# Shaping a helical minibinder around a leucine of a type VI secretion protein

A leucine on a short target helix, with arginines nearby in the sequence, was the most distinctive residue of the site examined here. The target was a type VI secretion protein from Pseudomonadota, or possibly a single domain of it, and the binder was a 91-residue helical miniprotein. No laboratory test lies behind this account: every structure and every effect on binding came from a predictive model.

Target sequence: MPIVDLVQRNEARRPPEDQRFLLSSFPAPDNDQPPRLVISAPALGALPPRPYLAISCESKISRLQLVLDEPAKPNKIRIQLFKDERPVSAAYQWQVLDDAGLVVDAGRGLQAISLLRNMGGGQRLRLESDYPRLHGLVFDAEGLGELIEQERQACRW

Starting binder sequence: SLEELKRILKKAISSMSKKERKRFKKMVEKALEKAKEGDKEEEGDHNQDIAEVLEDNLDDKEVALEIYDLVLFMEPEDALRIILEEVEKAL

Computed backbone of the complex, before any changes:
């Protein structure tokens, strides 16, 4: 199941007054696979349709992705992630995935895990970007560290 | 910090056999040559190349992550030059 659909299902369960990251577990397609985890939050100050920041674990693969409300035009977008106004990494090009242009992916393996291990413990995540629709987006990261710890254990990193 | 990166690299490389160090060097050289020819729009690809080189050559995932955390604050070419220098010192 595509990440866009999982985020939509996760966000349908969101209490209206709580914009913090929300974790859901979805059954794997095969009964002998662990559940797929999705952690997502909307960009603050926006009503649906709106961008989401999503963390997922599927088949021991961790991903950090932006799920957009409309297709991106470029195939690469330069992004820098900040935690409480401190950079989590230097800026670099995230890849626009899939046929619809709705998923902007931070990378695989160590790229994703390095960001994830440094994203928790703060109150606020903010993006800087060369793509105007993503520049300045903010996410409420209160409690995110505990959710990332659950994802870490499930994805074994 | 550059000093912390070098320290961690030295420790990781010291646990490698000579054969493993030569393989690591070759992979770093290949990634470095790509990084020298790339521009800013290719930085995501070069960071992914570094991640793959580290994953393929370092058995300890936590050490690979510590190195990569420091690499993410550097230009990819600079990071690769430092990694190459450290493996060459060990050969």
């Amino acid at each position: 199941m595509p990440i866009v659909d999982l985020v939509q299902r996760n966000e349908a369960r969101r209490p209206p007054e709580d914009q913090r990251f929300l974790l859901s577990s979805f059954p794997a397609p095969d009964n002998d696979q662990p559940p797929r985890l999705v952690i997502s939050a909307p960009a603050l100050g926006a009503l649906p349709p709106r961008p989401y920041l999503a963390i997922s674990c599927e088949s021991k693969i961790s991903r950090l992705q932006l799920v957009l409300d409309e297709p991106a035009k470029p195939n690469k977008i330069r992004i820098q992630l900040f935690k409480d106004e401190r950079p989590v990494s230097a800026a670099y090009q995230w890849q626009v995935l899939d046929d619809a242009g709705l998923v902007v992916d931070a990378g695989r393996g160590l790229q994703a895990i390095s960001l994830l291990r440094n994203m928790g413990g703060g109150q606020r995540l903010r993006l800087e970007s060369d793509y105007p629709r993503l520049h300045g987006l903010v996410f409420d990261a209160e409690g995110l560290g505990e959710l990332i710890e659950q994802e870490r254990q499930a994805c074994r990193w | 910090s550059l000093e912390e990166l070098k320290r961690i690299l030295k420790k990781a490389i010291s646990s490698m056999s000579k054969k493993e160090r030569k393989r690591f060097k070759k992979m770093v050289e290949k990634a470095l040559e790509k990084a020298k020819e790339g521009d800013k729009e290719e930085e995501g690809d070069h960071n992914q190349d570094i991640a793959e080189v580290l994953e393929d050559n370092l058995d300890d995932k936590e050490v690979a992550l510590e190195i990569y955390d420091l690499v993410l604050f550097m230009e990819p070419e600079d990071a690769l030059r430092i990694i190459l220098e450290e493996v060459e010192k060990a050969l």

In the starting complex, the target's Leu110 was surrounded by Ala51, Leu54 and Glu55 from the binder's third helix and by Leu65 and Tyr68 from its fourth. Acidic binder residues paired with the target's Lys76, Arg78, Arg108 and Arg117, while the binder's Leu72 and Phe73 lay along the target loop from Pro87 to Ala90. Each design was built from, and compared with, the best one available at the time, here called the reference.

## 1. E55G and D69N

The paired replacements E55G and D69N were predicted to be strongly deleterious. In the reference, Glu55 on the third helix lay against the target's Leu110 and hydrogen-bonded to its backbone. Asp69 on the fourth helix formed a salt bridge with the target's Arg117 and hydrogen bonds with Ser114 and Asn118. The model could not place the variant reliably. Glycine removes a side chain and asparagine removes a charge, so either could have been responsible, and this design did not separate them.

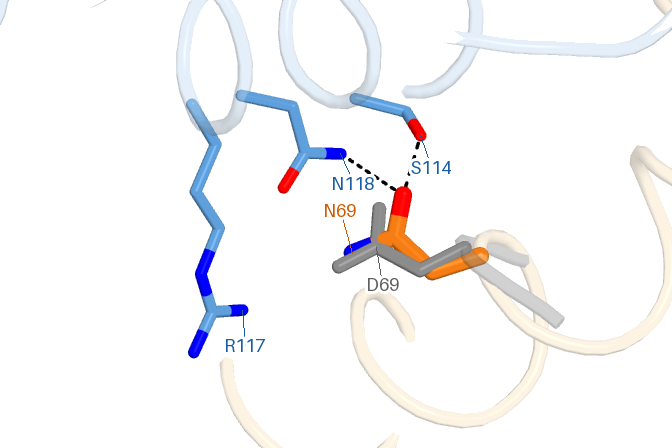
The D69N replacement beside target Ser114, Arg117 and Asn118, with the old side chain in gray, the new one in orange and target residues in blue. Dashes in these pictures mark polar contacts in a single prediction; the description keeps to bonds found in a majority of the models.

## 2. K40F

With K40F, the binder was expected to be weaker. Lys40, in the loop before the third helix, only grazed the target's Arg78 and Gln93, and phenylalanine found no lasting partner. Farther away, binder Lys61 met target Trp157 and binder Phe73 exchanged target Val88 for Ala90, but the hydrogen bonds from Asp69 to Asn118 and between the backbones of Leu72 and Ala90 disappeared. The cost may therefore have come from a shift in how the fourth helix sat.

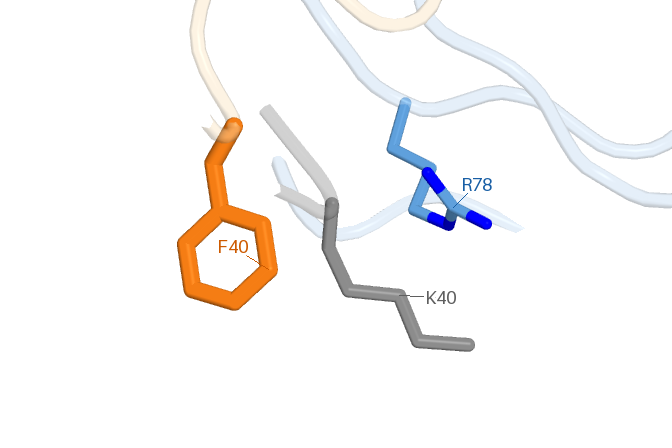
The K40F replacement, drawn with target Arg78.

## 3. E43W

E43W was expected to reduce affinity. Glu43, early in the third helix, had formed a salt bridge with Arg78 on a target strand, whereas tryptophan made no persistent contact. The bridges from binder Glu52 to target Arg108 and from binder Glu62 to target Arg117 were also lost. A bulky aromatic ring was apparently a poor substitute for a flexible polar group at this position.

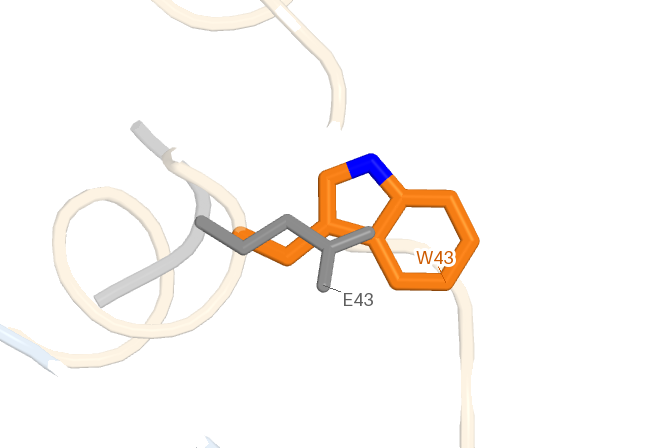
The E43W replacement, with the old binder laid onto the new pose and no target residue near enough to be drawn.

## 4. E41Q

The design carrying E41Q was far less likely to bind, by the model. Glu41 lay in the binder loop and made only glancing contact with the target's Lys76 and Gln93, yet with glutamine no dependable arrangement of the complex emerged. Such faint contacts did not explain so large an effect.

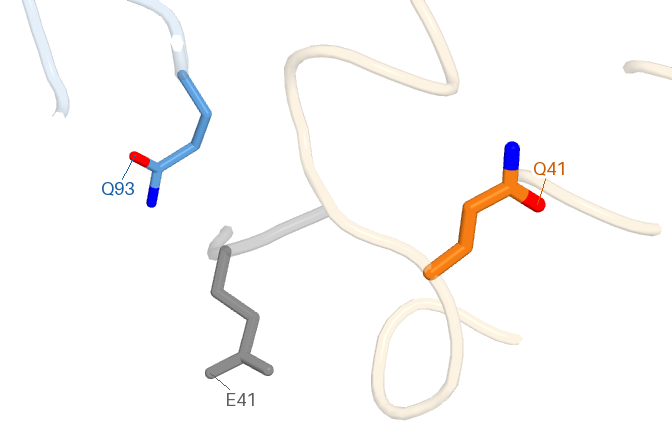
The E41Q replacement near target Gln93, with the variant laid onto the earlier design's pose.

## 5. K40I and E43L

Combining K40I with E43L gave a large predicted loss. Lys40 had been marginal to the interface, while Glu43 had paired with the target's Arg78, and the variant's position on the target was uncertain. Both replacements put hydrocarbon side chains beside a charged, polar patch, and leucine cannot hydrogen-bond to arginine through its side chain. This was consistent with the aromatic replacements at the same positions, although neither change could be blamed individually.

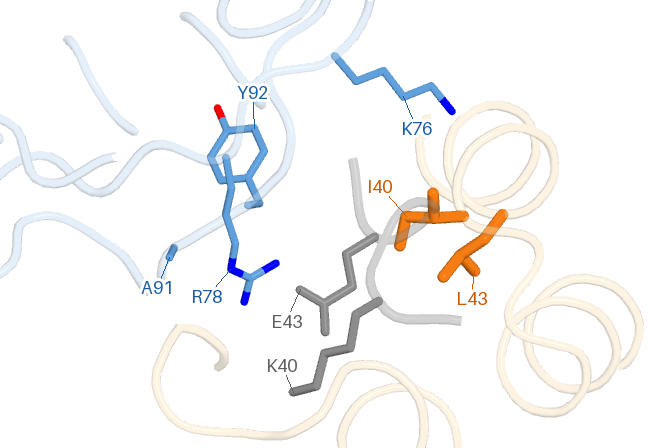
The K40I and E43L replacements near target Lys76, Arg78, Ala91 and Tyr92, with the variant laid onto the earlier design's pose.

## 6. E55P

E55P was expected to reduce affinity sharply. Glu55 had both packed against the target's Leu110 and hydrogen-bonded to its backbone, and the proline variant had no well-defined bound state. Proline lacks glutamate's reach and polar tip. It also lacks the amide hydrogen that sustains a helix, so distortion of the third helix may have added to the damage.

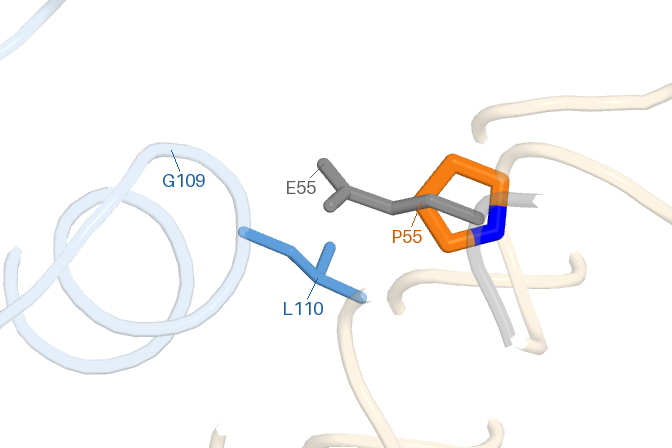
The E55P replacement, drawn with target Gly109 and Leu110.

## 7. D45Y and Y68H

Together, D45Y and Y68H were predicted to be neutral. On the third helix, Asp45 had formed a salt bridge with the target's Lys76 and a hydrogen bond with Gln95. Tyrosine gave up the bridge but packed against both residues and still bonded to Gln95. On the fourth helix, histidine kept the packing of Tyr68 against target Leu110, Gln111 and Ser114, and added hydrogen bonds to Gln111 and Ser114.

Elsewhere, binder Ala51 gained contact with Gln111 and binder Leu72 with Ser114, while Asp69 lost its bond to Ser114. Both positions seemed to tolerate these alternatives, though a gain at one could have masked a loss at the other. The starting design remained the reference.

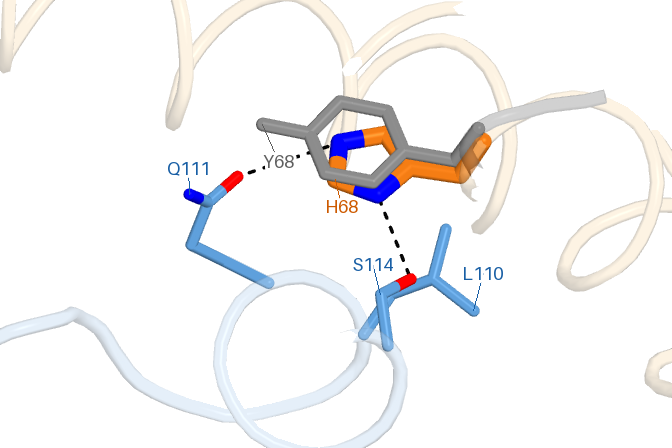
The Y68H replacement, drawn with target Leu110, Gln111 and Ser114.

## 8. A51V

A51V produced what was expected to be a much weaker binder. Ala51, on the third helix, rested directly against the target's Leu110, and with valine the model could not settle on a complex. The likely cause was crowding, since a side chain that branches next to the backbone has little freedom to move out of a neighbor's way.

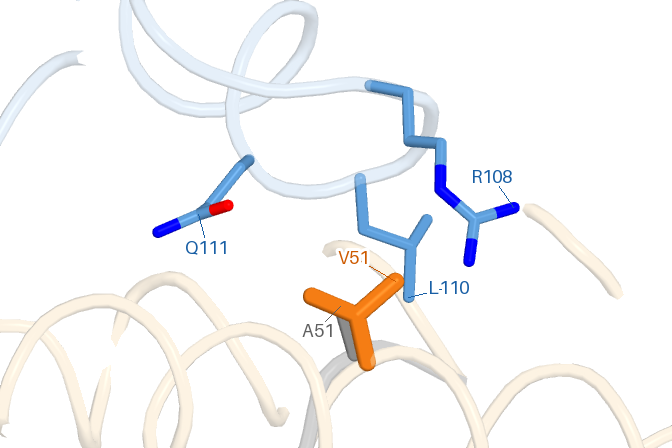
The A51V replacement, drawn with target Arg108, Leu110 and Gln111.

## 9. E55I

The replacement E55I was predicted to be deleterious. Isoleucine might in principle have packed against the target's Leu110 as glutamate did, but it could not supply the backbone hydrogen bond, and the variant was not docked with confidence. Glycine, proline and isoleucine had all appeared here in designs with predicted losses, glycine alongside another replacement. The pattern suggested a preference for a long, helix-friendly side chain with a polar end.

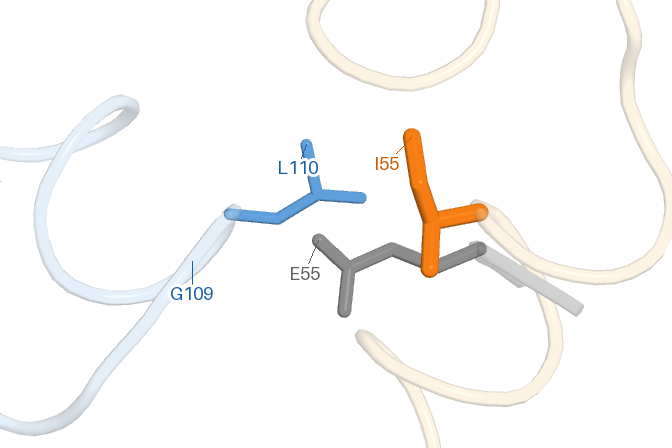
The E55I replacement, drawn with target Gly109 and Leu110.

## 10. E43Q

E43Q was expected to leave affinity about unchanged. The salt bridge from Glu43 to the target's Arg78 became a hydrogen bond from glutamine to the same residue. Set beside the tryptophan and leucine designs, this implied that a polar partner for Arg78 mattered more than a formal negative charge. The replacement was not carried forward.

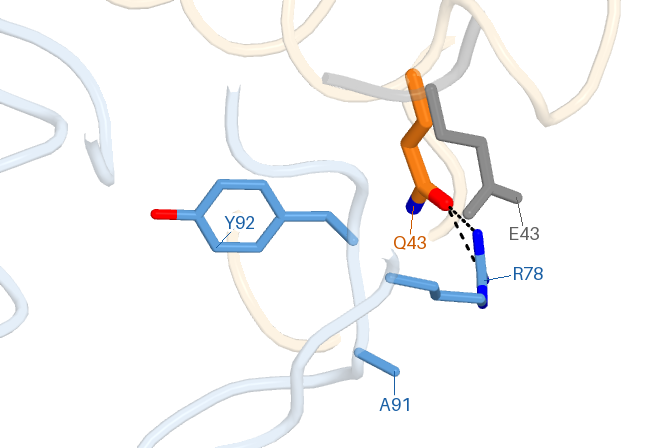
The E43Q replacement, drawn with target Arg78, Ala91 and Tyr92.

## 11. A51G

A51G was predicted to be beneficial, and the design became the reference. Alanine had packed against the target's Leu110, whereas glycine scarcely reached it. Glycine usually destabilizes a helix, and here it also gave up a contact. Taken with the valine result, however, the outcome suggested that space was scarce and that removing the methyl group let Leu110 sit more comfortably among the surrounding binder side chains.

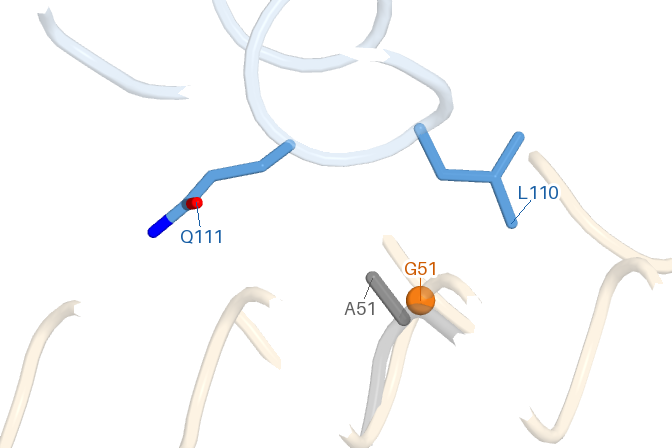
The A51G replacement, drawn with target Leu110 and Gln111.

## 12. E41S

Adding E41S to the Gly51 design brought a predicted gain, and the reference now carried both replacements. In this background, the backbone of loop residue 41 hydrogen-bonded to the target's Lys76 with either glutamate or serine, so the contacts did not account for the difference. A short side chain may have suited the loop. Loss of charge alone was an unlikely explanation, because glutamine had fared so poorly, albeit in the starting background.

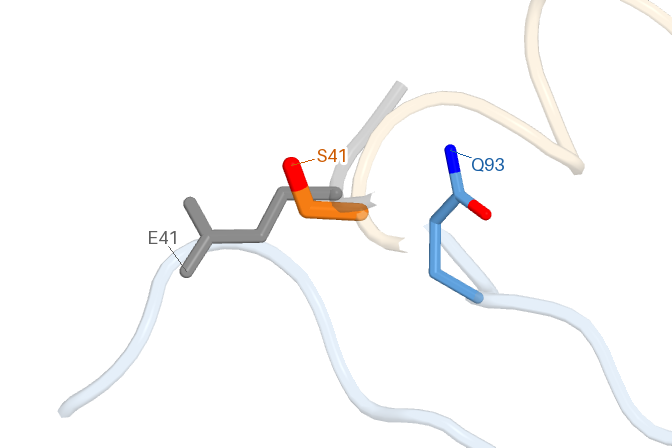
The E41S replacement, drawn with target Gln93.

## 13. D69Y

D69Y was predicted to be strongly deleterious. Asp69 had packed against and formed a salt bridge with the target's Arg117, besides hydrogen-bonding to Ser114 and Asn118. Tyrosine merely brushed Asn118. In and just before the third helix, the Glu43 bridge to target Arg78 and the Ser41 bond to target Lys76 vanished, as did the proximity of Lys40 to the like-charged Arg78.

New contacts from binder Gln48 to target Gln111, and from binder Glu55 to target Gly109 and Leu110, evidently did not compensate. A compact carboxylate seemed well matched to this polar face of the target helix, which also fitted the earlier design containing asparagine.

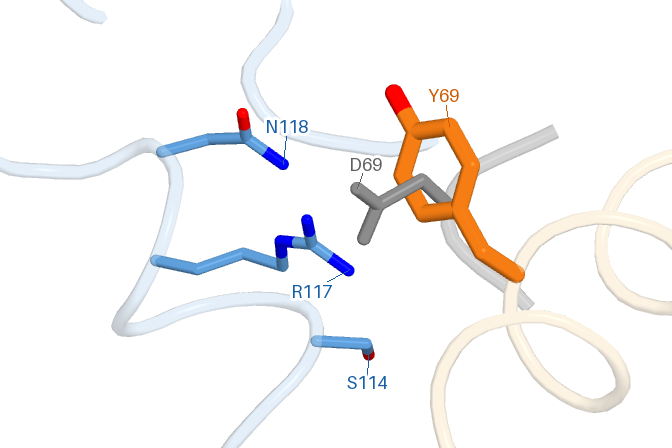
The D69Y replacement, drawn with target Ser114, Arg117 and Asn118.

## 14. H46Y and N47Y

The adjacent replacements H46Y and N47Y, on the third helix, were expected to enhance affinity, and both joined Ser41 and Gly51 in the reference. Position 46 had no sustained target contact as either histidine or tyrosine. Asn47 had only skimmed the target's Tyr92 and Gln111, whereas Tyr47 packed against Tyr92. The Ser41 backbone bond to target Lys76 was lost. The new aromatic pairing was a plausible source of the gain, but without single replacements a contribution from Tyr46 could not be excluded.

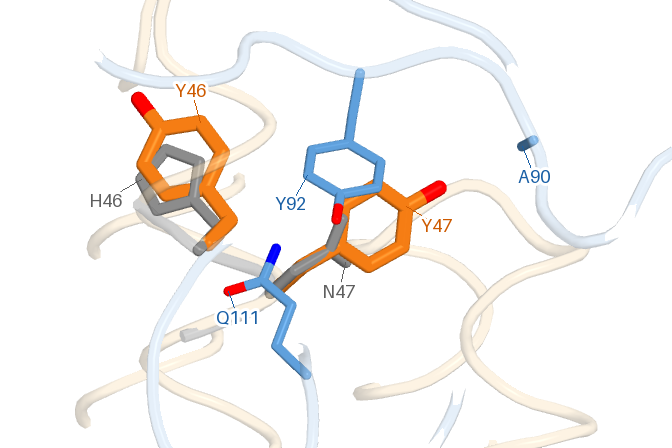
The H46Y and N47Y replacements, drawn with target Ala90, Tyr92 and Gln111.

## 15. L54E

With L54E, the design was much less likely to bind, according to the model. Leu54 on the third helix had packed against the target's Leu110, and the glutamate variant yielded no trustworthy complex. Burying a carboxylate against a leucine costs hydration without offering a polar partner in return, which probably explained the result. Leu54 was retained.

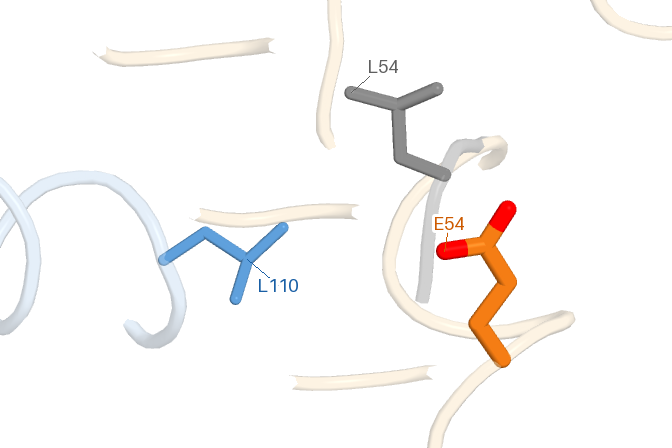
The L54E replacement beside target Leu110, with the variant laid onto the earlier design's pose.

## What the predictions favored at this site

The best design overall was design 14, carrying E41S, H46Y, N47Y and A51G. It was expected to be a much stronger binder than the starting design, and its interface was modelled with confidence.

Final binder sequence: SLEELKRILKKAISSMSKKERKRFKKMVEKALEKAKEGDKSEEGDYYQDIGEVLEDNLDDKEVALEIYDLVLFMEPEDALRIILEEVEKAL

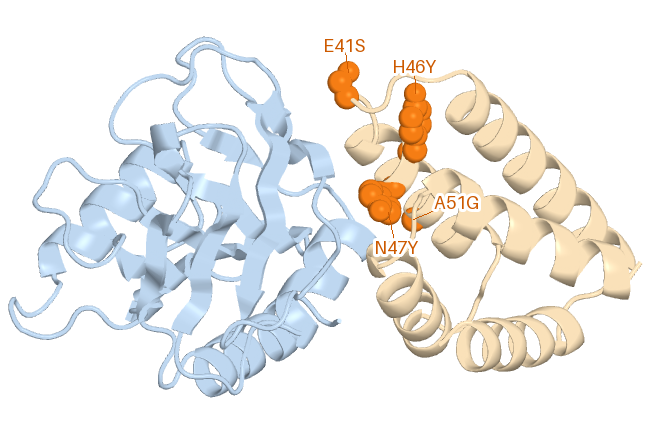
The whole final complex, with the target in pale blue, the binder in pale orange and the side chains that differ from the start as orange spheres.

Above all, the predictions favored a close but uncrowded fit around the target's Leu110. On the binder, this meant glycine at position 51, a hydrophobic side chain at 54 and glutamate at 55, although Glu55 kept only its packing in the final complex. Leu65 and Tyr68 completed the enclosure. Leu72 and Phe73 covered the neighboring target loop, but these residues, like Leu65, were never varied.

Around this core, the model favored aspartate at binder position 69 for the target's Ser114, Arg117 and Asn118, and glutamate or glutamine at 43 for Arg78. Binder Asp45, Glu52 and Glu62 remained paired with target Lys76, Arg108 and Arg117, respectively. Serine was favored at 41, as was the tyrosine pair at 46 and 47, with Tyr47 against target Tyr92.

The changes to avoid, on these predictions, were added bulk at binder position 51, negative charge at 54, proline or isoleucine at 55, tyrosine at 69, glutamine at 41 and large hydrophobic side chains at 40 or 43.